# Mutating a nanobody against an AraC-type protein

The target was a bacterial AraC-type helix-turn-helix domain protein.

Target sequence: MSASSFHKHFRAVTSLSPLQFQKQLRLIEARRLMLAAGNTASSAAFAVGYESVPQFTREYRRMFGLPPARDMEAAKEKVRAAA

Starting nanobody, numbered sequentially along the chain: QVQLVESGGGLVQAGGSLRLSCAASGSSISSYNIGWYRQAPGKQRDFLAVINLLGLTYYADSVKGRFTISRDNAKNTAYLQMNSLKVEDTAVYYCAAYSFDDNGRDYWGQGTQVTVSS

Nothing was measured; every structure and outcome here is a computed prediction.

## 1. Y58W

The binder's Tyr58, in CDR2, rested against target Leu66 and Ala74. When Y58W went into the binder, predicted affinity fell. The mutant had no reliable pose, so contacts could not explain the loss, and the starting sequence remained the working design.

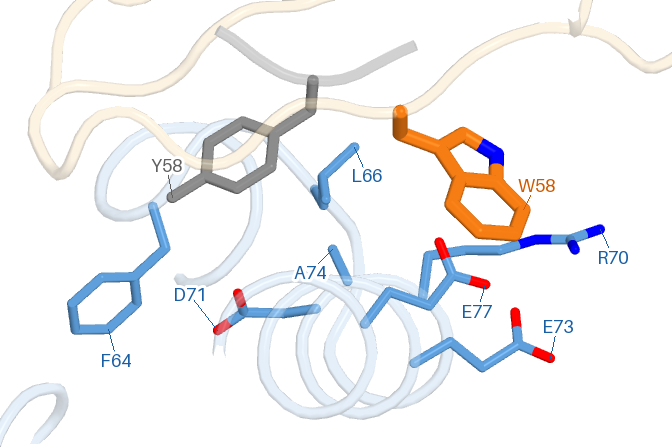
Y58W, with the old side chain gray, the new one orange, and target residues including Leu66 and Ala74 blue. Each close-up shows one of several predicted models, with close polar atoms joined by dashes; some don't hold up in repeat predictions, and the text doesn't count them.

## 2. L56F and Y58L

In CDR2, Leu56 had no consistent partner, while Tyr58 touched target Leu66 and Ala74. Predicted affinity after L56F and Y58L was sharply reduced. No dependable binding arrangement emerged, and neither mutation could be blamed alone.

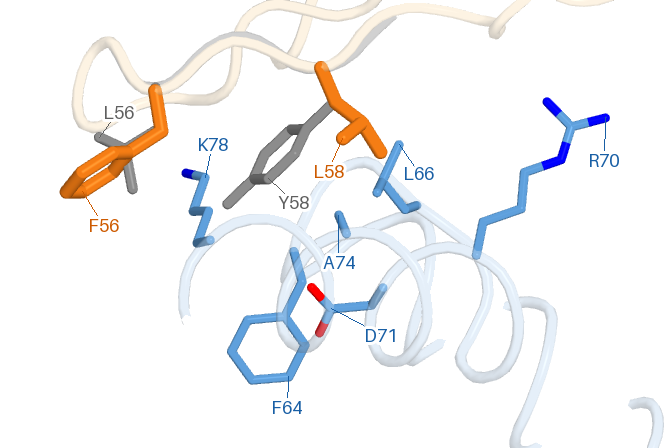
L56F and Y58L overlaid on the earlier pose, near target Leu66, Ala74 and Lys78.

## 3. Y58I

Y58I replaced the ring lying against target Leu66 and Ala74 with a branched aliphatic group. The model expected binding to fall steeply. The pose was uncertain, but hydrophobicity alone seemed insufficient here; a broad aromatic face may have mattered.

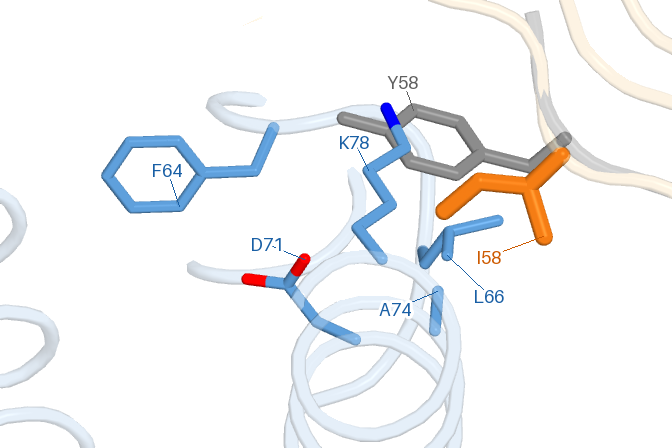
Y58I overlaid on the earlier pose, near target Leu66 and Ala74.

## 4. N52R

Asn52 in CDR2 only grazed target Phe64 and Gly65. The predicted effect of N52R on binding was favorable, and this mutant became the working design. Arg52 lay against target Gly65 and formed a salt bridge with target Asp71, while the binder's Val50 lost its contact with Gly65. Arginine's reach and positive charge probably accounted for the gain.

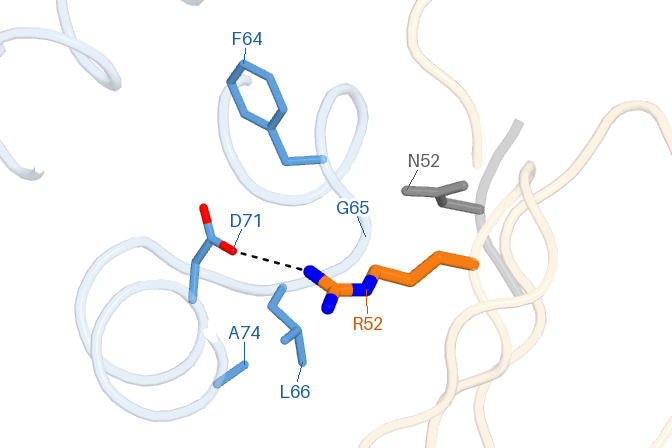
N52R beside target Phe64, Gly65 and Asp71.

## 5. D101S and D106E

In CDR3, Asp101 brushed target Leu16 and Gln20, and Asp106 formed salt bridges with target Arg61 and Arg62. Introducing D101S and D106E greatly lowered predicted affinity and left no trustworthy pose. Glutamate kept the charge but may have been too long, although the serine could also have been responsible.

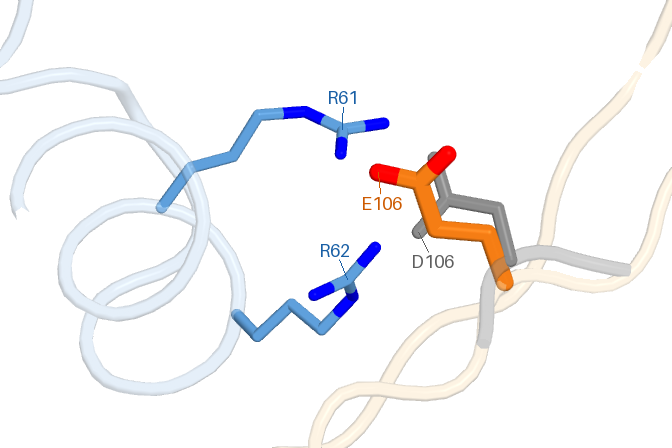
D106E overlaid on the earlier pose, facing target Arg61 and Arg62.

## 6. D101F

D101F put an aromatic ring where the binder's Asp101 had skimmed target Leu16 and Gln20. All told, the mutant was predicted to bind about as before, and it was not kept. Phe101 settled against target Val13 and Leu16, but this added hydrophobic contact brought no evident benefit.

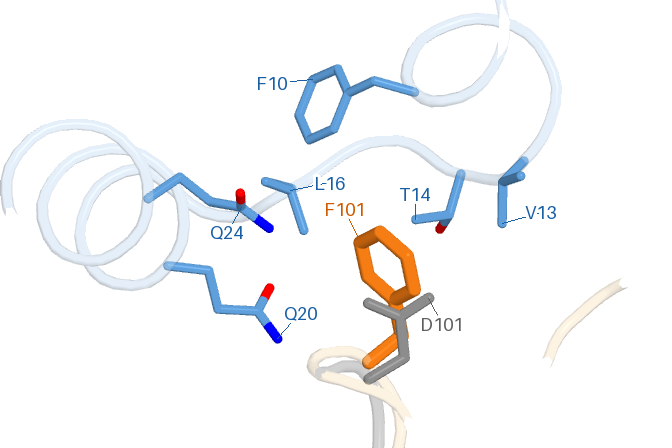
D101F near target Val13, Leu16 and Gln20.

## 7. D106W

The binder's Asp106 paired with target Arg61 and Arg62. With D106W in place, predicted affinity dropped sharply. The complex could not be placed with confidence; presumably a bulky, neutral indole was a poor substitute for a carboxylate beside these arginines.

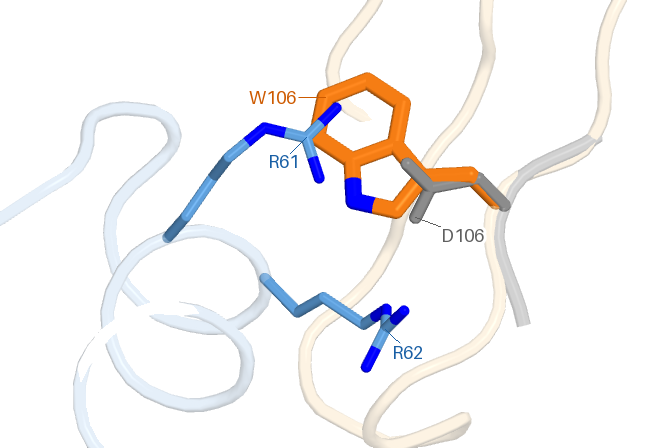
D106W overlaid on the earlier pose, beside target Arg61 and Arg62.

## 8. D101G

D101G removed the CDR3 side chain that lightly touched target Leu16 and Gln20. Modelled affinity afterward was improved, and the mutation joined N52R in the working design. The backbone of Gly101 hydrogen-bonded to target Gln20. Since phenylalanine had also removed the charge without helping, glycine's flexibility was the likelier cause, perhaps letting the loop sit closer.

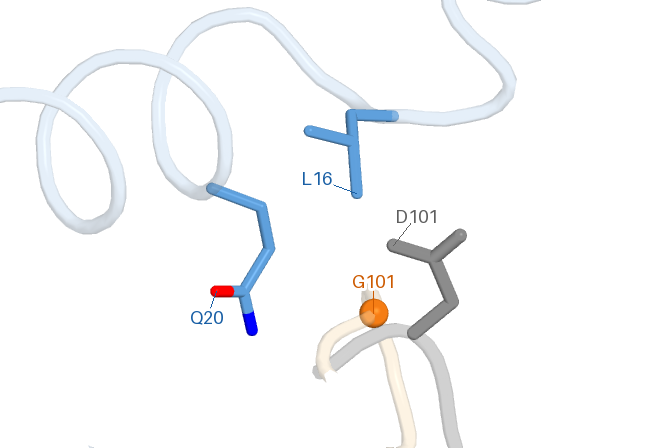
D101G beside target Leu16 and Gln20.

## 9. Y58G and D102T

The binder's Tyr58 now touched target Leu66, Arg70 and Ala74 and hydrogen-bonded to Glu73. Asp102 in CDR3 made a salt bridge with target Arg11, lay against Leu16, and hydrogen-bonded to Ser17 and Gln20. For Y58G with D102T, the model expected far weaker binding. No reliable pose remained, plausibly because well-connected side chains changed in both loops, though their shares could not be separated.

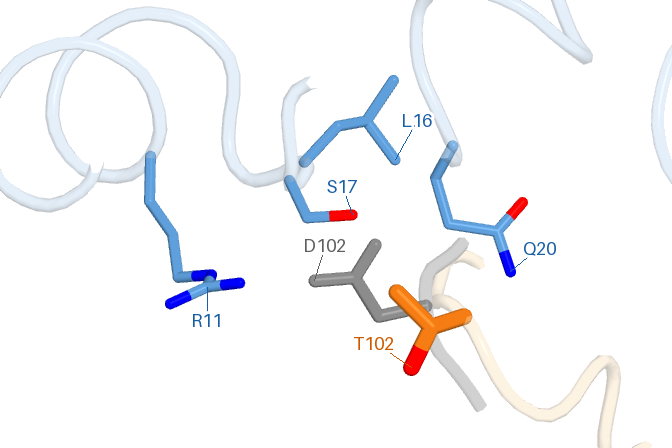
D102T overlaid on the earlier pose, among target Arg11, Leu16, Ser17 and Gln20.

## 10. S99D

Ser99 in CDR3 made only glancing contact with target Arg62. The computed effect of S99D on binding was strongly detrimental, and the pose was unresolved. Despite the nearby arginine, a larger, charged side chain may have disturbed the loop's shape.

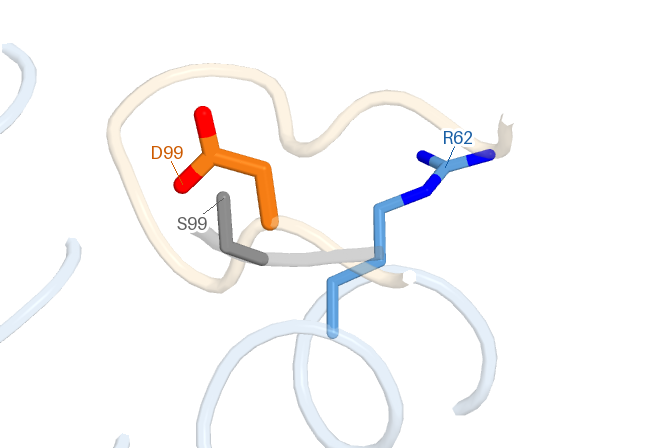
S99D overlaid on the earlier pose, near target Arg62.

## 11. D106N

D106N swapped the carboxylate bridging target Arg61 and Arg62 for a similarly sized amide. Introducing it lowered predicted affinity severely. No convincing pose was found, but with shape nearly preserved, the lost negative charge was the likely cause.

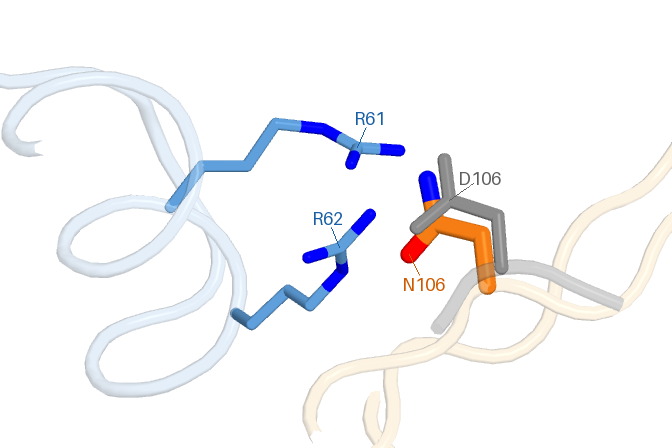
D106N overlaid on the earlier pose, facing target Arg61 and Arg62.

## 12. R52L and G104E

The binder's Arg52 touched target Gly65 and Leu66 and paired with Asp71, though it sat near the target's like-charged Arg31. Gly104 in CDR3 grazed target Arg62. Overall, the mutant carrying R52L and G104E was predicted to bind much more weakly. Its placement was uncertain; losing the salt bridge, losing the glycine, or both could have done the damage.

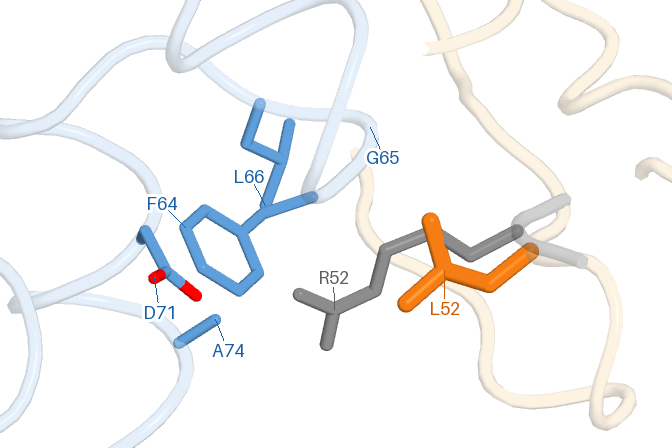
R52L overlaid on the earlier pose, near target Gly65, Leu66 and Asp71.

## 13. G104Q

The binder's Gly104 lay just within reach of target Arg62. When G104Q went in alone, predicted affinity fell steeply. There was no firm pose to inspect, but the loop may have needed glycine's small size or unusual backbone angles.

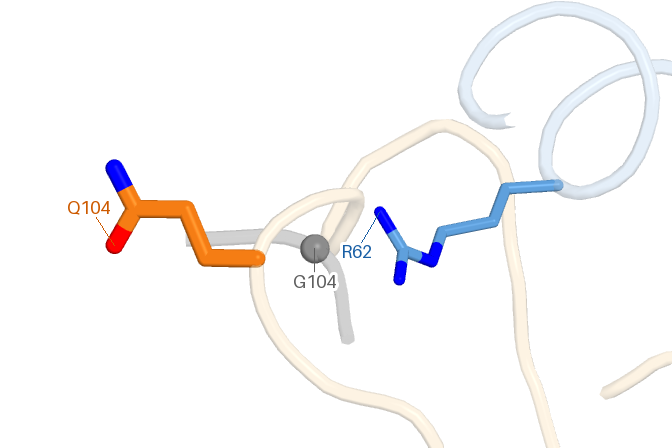
G104Q overlaid on the earlier pose, beside target Arg62.

## 14. S99E and G104I

Ser99 and Gly104 of CDR3 both skirted target Arg62. Expected affinity after S99E and G104I was greatly reduced, with no dependable pose. Like the single mutants at these positions, the pair suggested that sparse contact did not mean spare room.

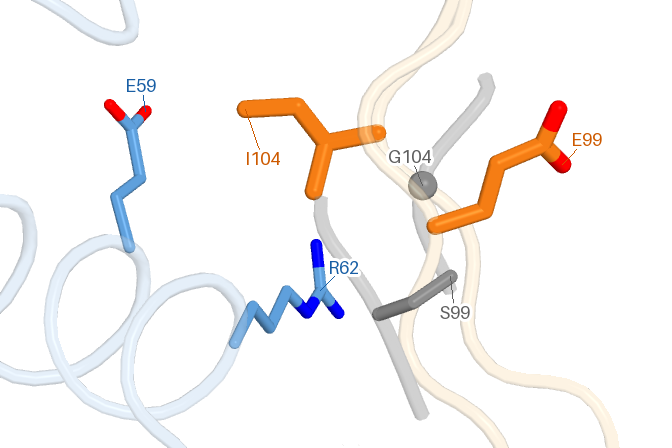
S99E and G104I near target Glu59 and Arg62.

## 15. S99L and F100W

The binder's Ser99 brushed target Arg62. Its neighbor Phe100 nestled among target Gln20, Lys23, Gln24, Leu27 and Met63, with a backbone-to-backbone hydrogen bond to Arg62. For S99L with F100W, the model expected binding to fall.

Leu99 still scarcely reached Arg62. Trp100 kept the old contacts, added target Leu16, Glu59 and Arg62 as packing partners, and hydrogen-bonded to the Gln20 backbone. The binder's Arg52 also no longer sat near target Arg31. These apparently helpful changes did not explain the loss, which could not be assigned to either mutation.

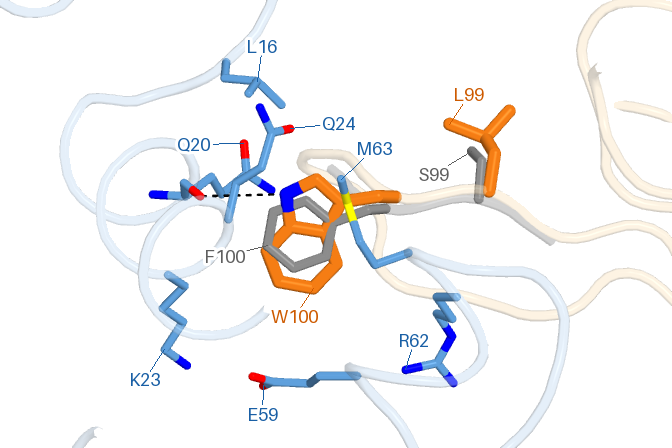
S99L and F100W with target Gln20, Lys23, Gln24, Arg62 and Met63.

## 16. N33H and L56D

Asn33 in CDR1 hydrogen-bonded to the backbone of target Arg62 and touched Gly65, while Leu56 in CDR2 hardly reached target Lys78. The predicted effect of N33H with L56D on binding was favorable, and both entered the working design.

His33 hydrogen-bonded to the backbones of target Arg62, Met63 and Gly65 and lay against Phe64 and Gly65. Asp56 formed a salt bridge with target Lys78. The binder's Arg52 gained a hydrogen bond to the target's Phe64 backbone but now sat near Lys78, a repulsion that Asp56 may have offset. Either mutation, or both, could have supplied the gain.

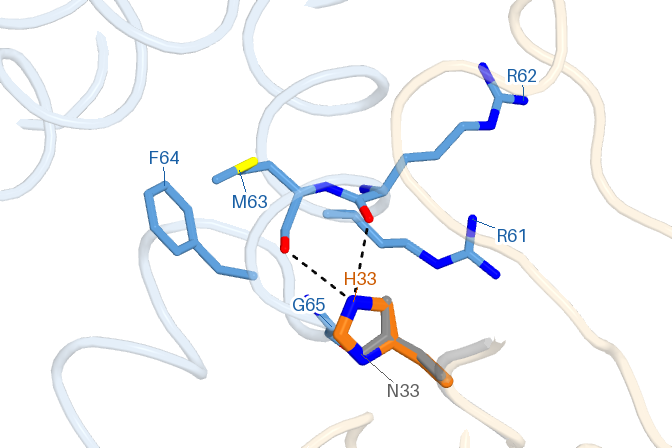
N33H alongside target Arg62, Met63, Phe64 and Gly65.

## 17. Y58W

In the updated working design, Tyr58 lay against target Leu66, Arg70, Glu73, Ala74 and Glu77. Introducing Y58W here left predicted affinity about the same, so tyrosine stayed. Trp58 retained those contacts and added a hydrogen bond to Glu77. The same mutation had hurt the starting design, suggesting that its effect depended on the surrounding interface.

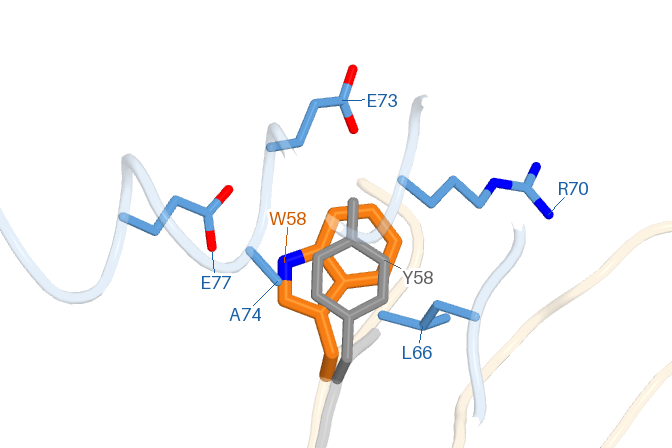
Y58W among target Leu66, Arg70, Glu73, Ala74 and Glu77.

## 18. D106T

The binder's Asp106 still bridged target Arg61 and Arg62. All told, the D106T mutant was predicted to bind more weakly, and it was set aside. Thr106 only grazed Arg61, and the binder's Tyr98 lost its packing against Arg62. The missing salt bridges were the probable cause.

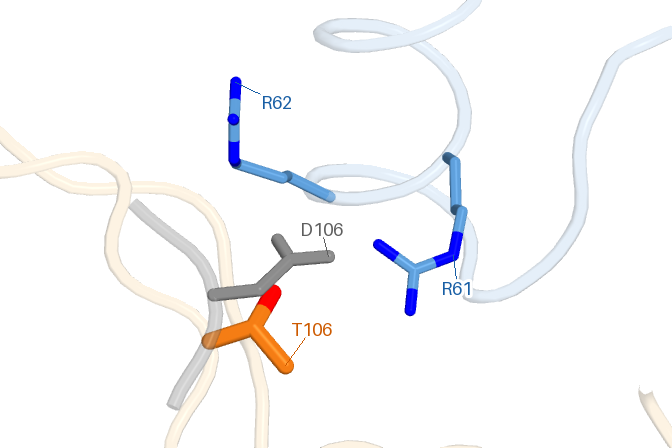
D106T beside target Arg61 and Arg62.

## The final design and what the target favored

The best design carried N33H, N52R, L56D and D101G. It was predicted to bind far better than the starting nanobody, with a confidently modelled interface.

Final sequence: QVQLVESGGGLVQAGGSLRLSCAASGSSISSYHIGWYRQAPGKQRDFLAVIRLLGDTYYADSVKGRFTISRDNAKNTAYLQMNSLKVEDTAVYYCAAYSFGDNGRDYWGQGTQVTVSS

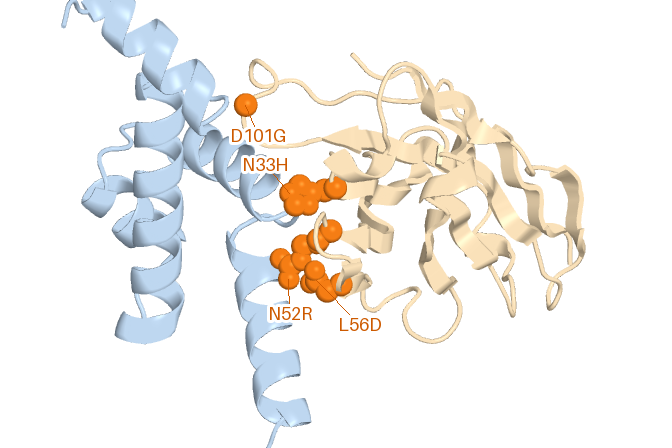
The final complex, with the target pale blue, the binder pale orange, and side chains that differ from the start as orange spheres.

The predictions favored a binder that gripped the target from Arg61 to Leu66 and matched the surrounding charges. Binder Asp106 paired with target Arg61 and Arg62, and every mutant replacing it fared worse. Binder Arg52, Asp56 and Lys64 met target Asp71, Lys78 and Glu77, respectively. Binder His33 hydrogen-bonded to the target backbone, though it was only tested together with Asp56.

Aromatic binder residues supplied much of the packing: Phe100 against the target's Gln20 to Leu27 helix and Met63, Tyr58 against target Leu66 and the following helix, and the never-mutated Phe47 and Tyr98 alongside. Position 58 appeared to need an aromatic ring.

In CDR3, the predictions favored glycine at 101 and 104 and serine at 99. They argued against enlarging 99 or 104, neutralizing 106, putting aliphatic residues at 58, or assuming that extra contacts alone would strengthen binding.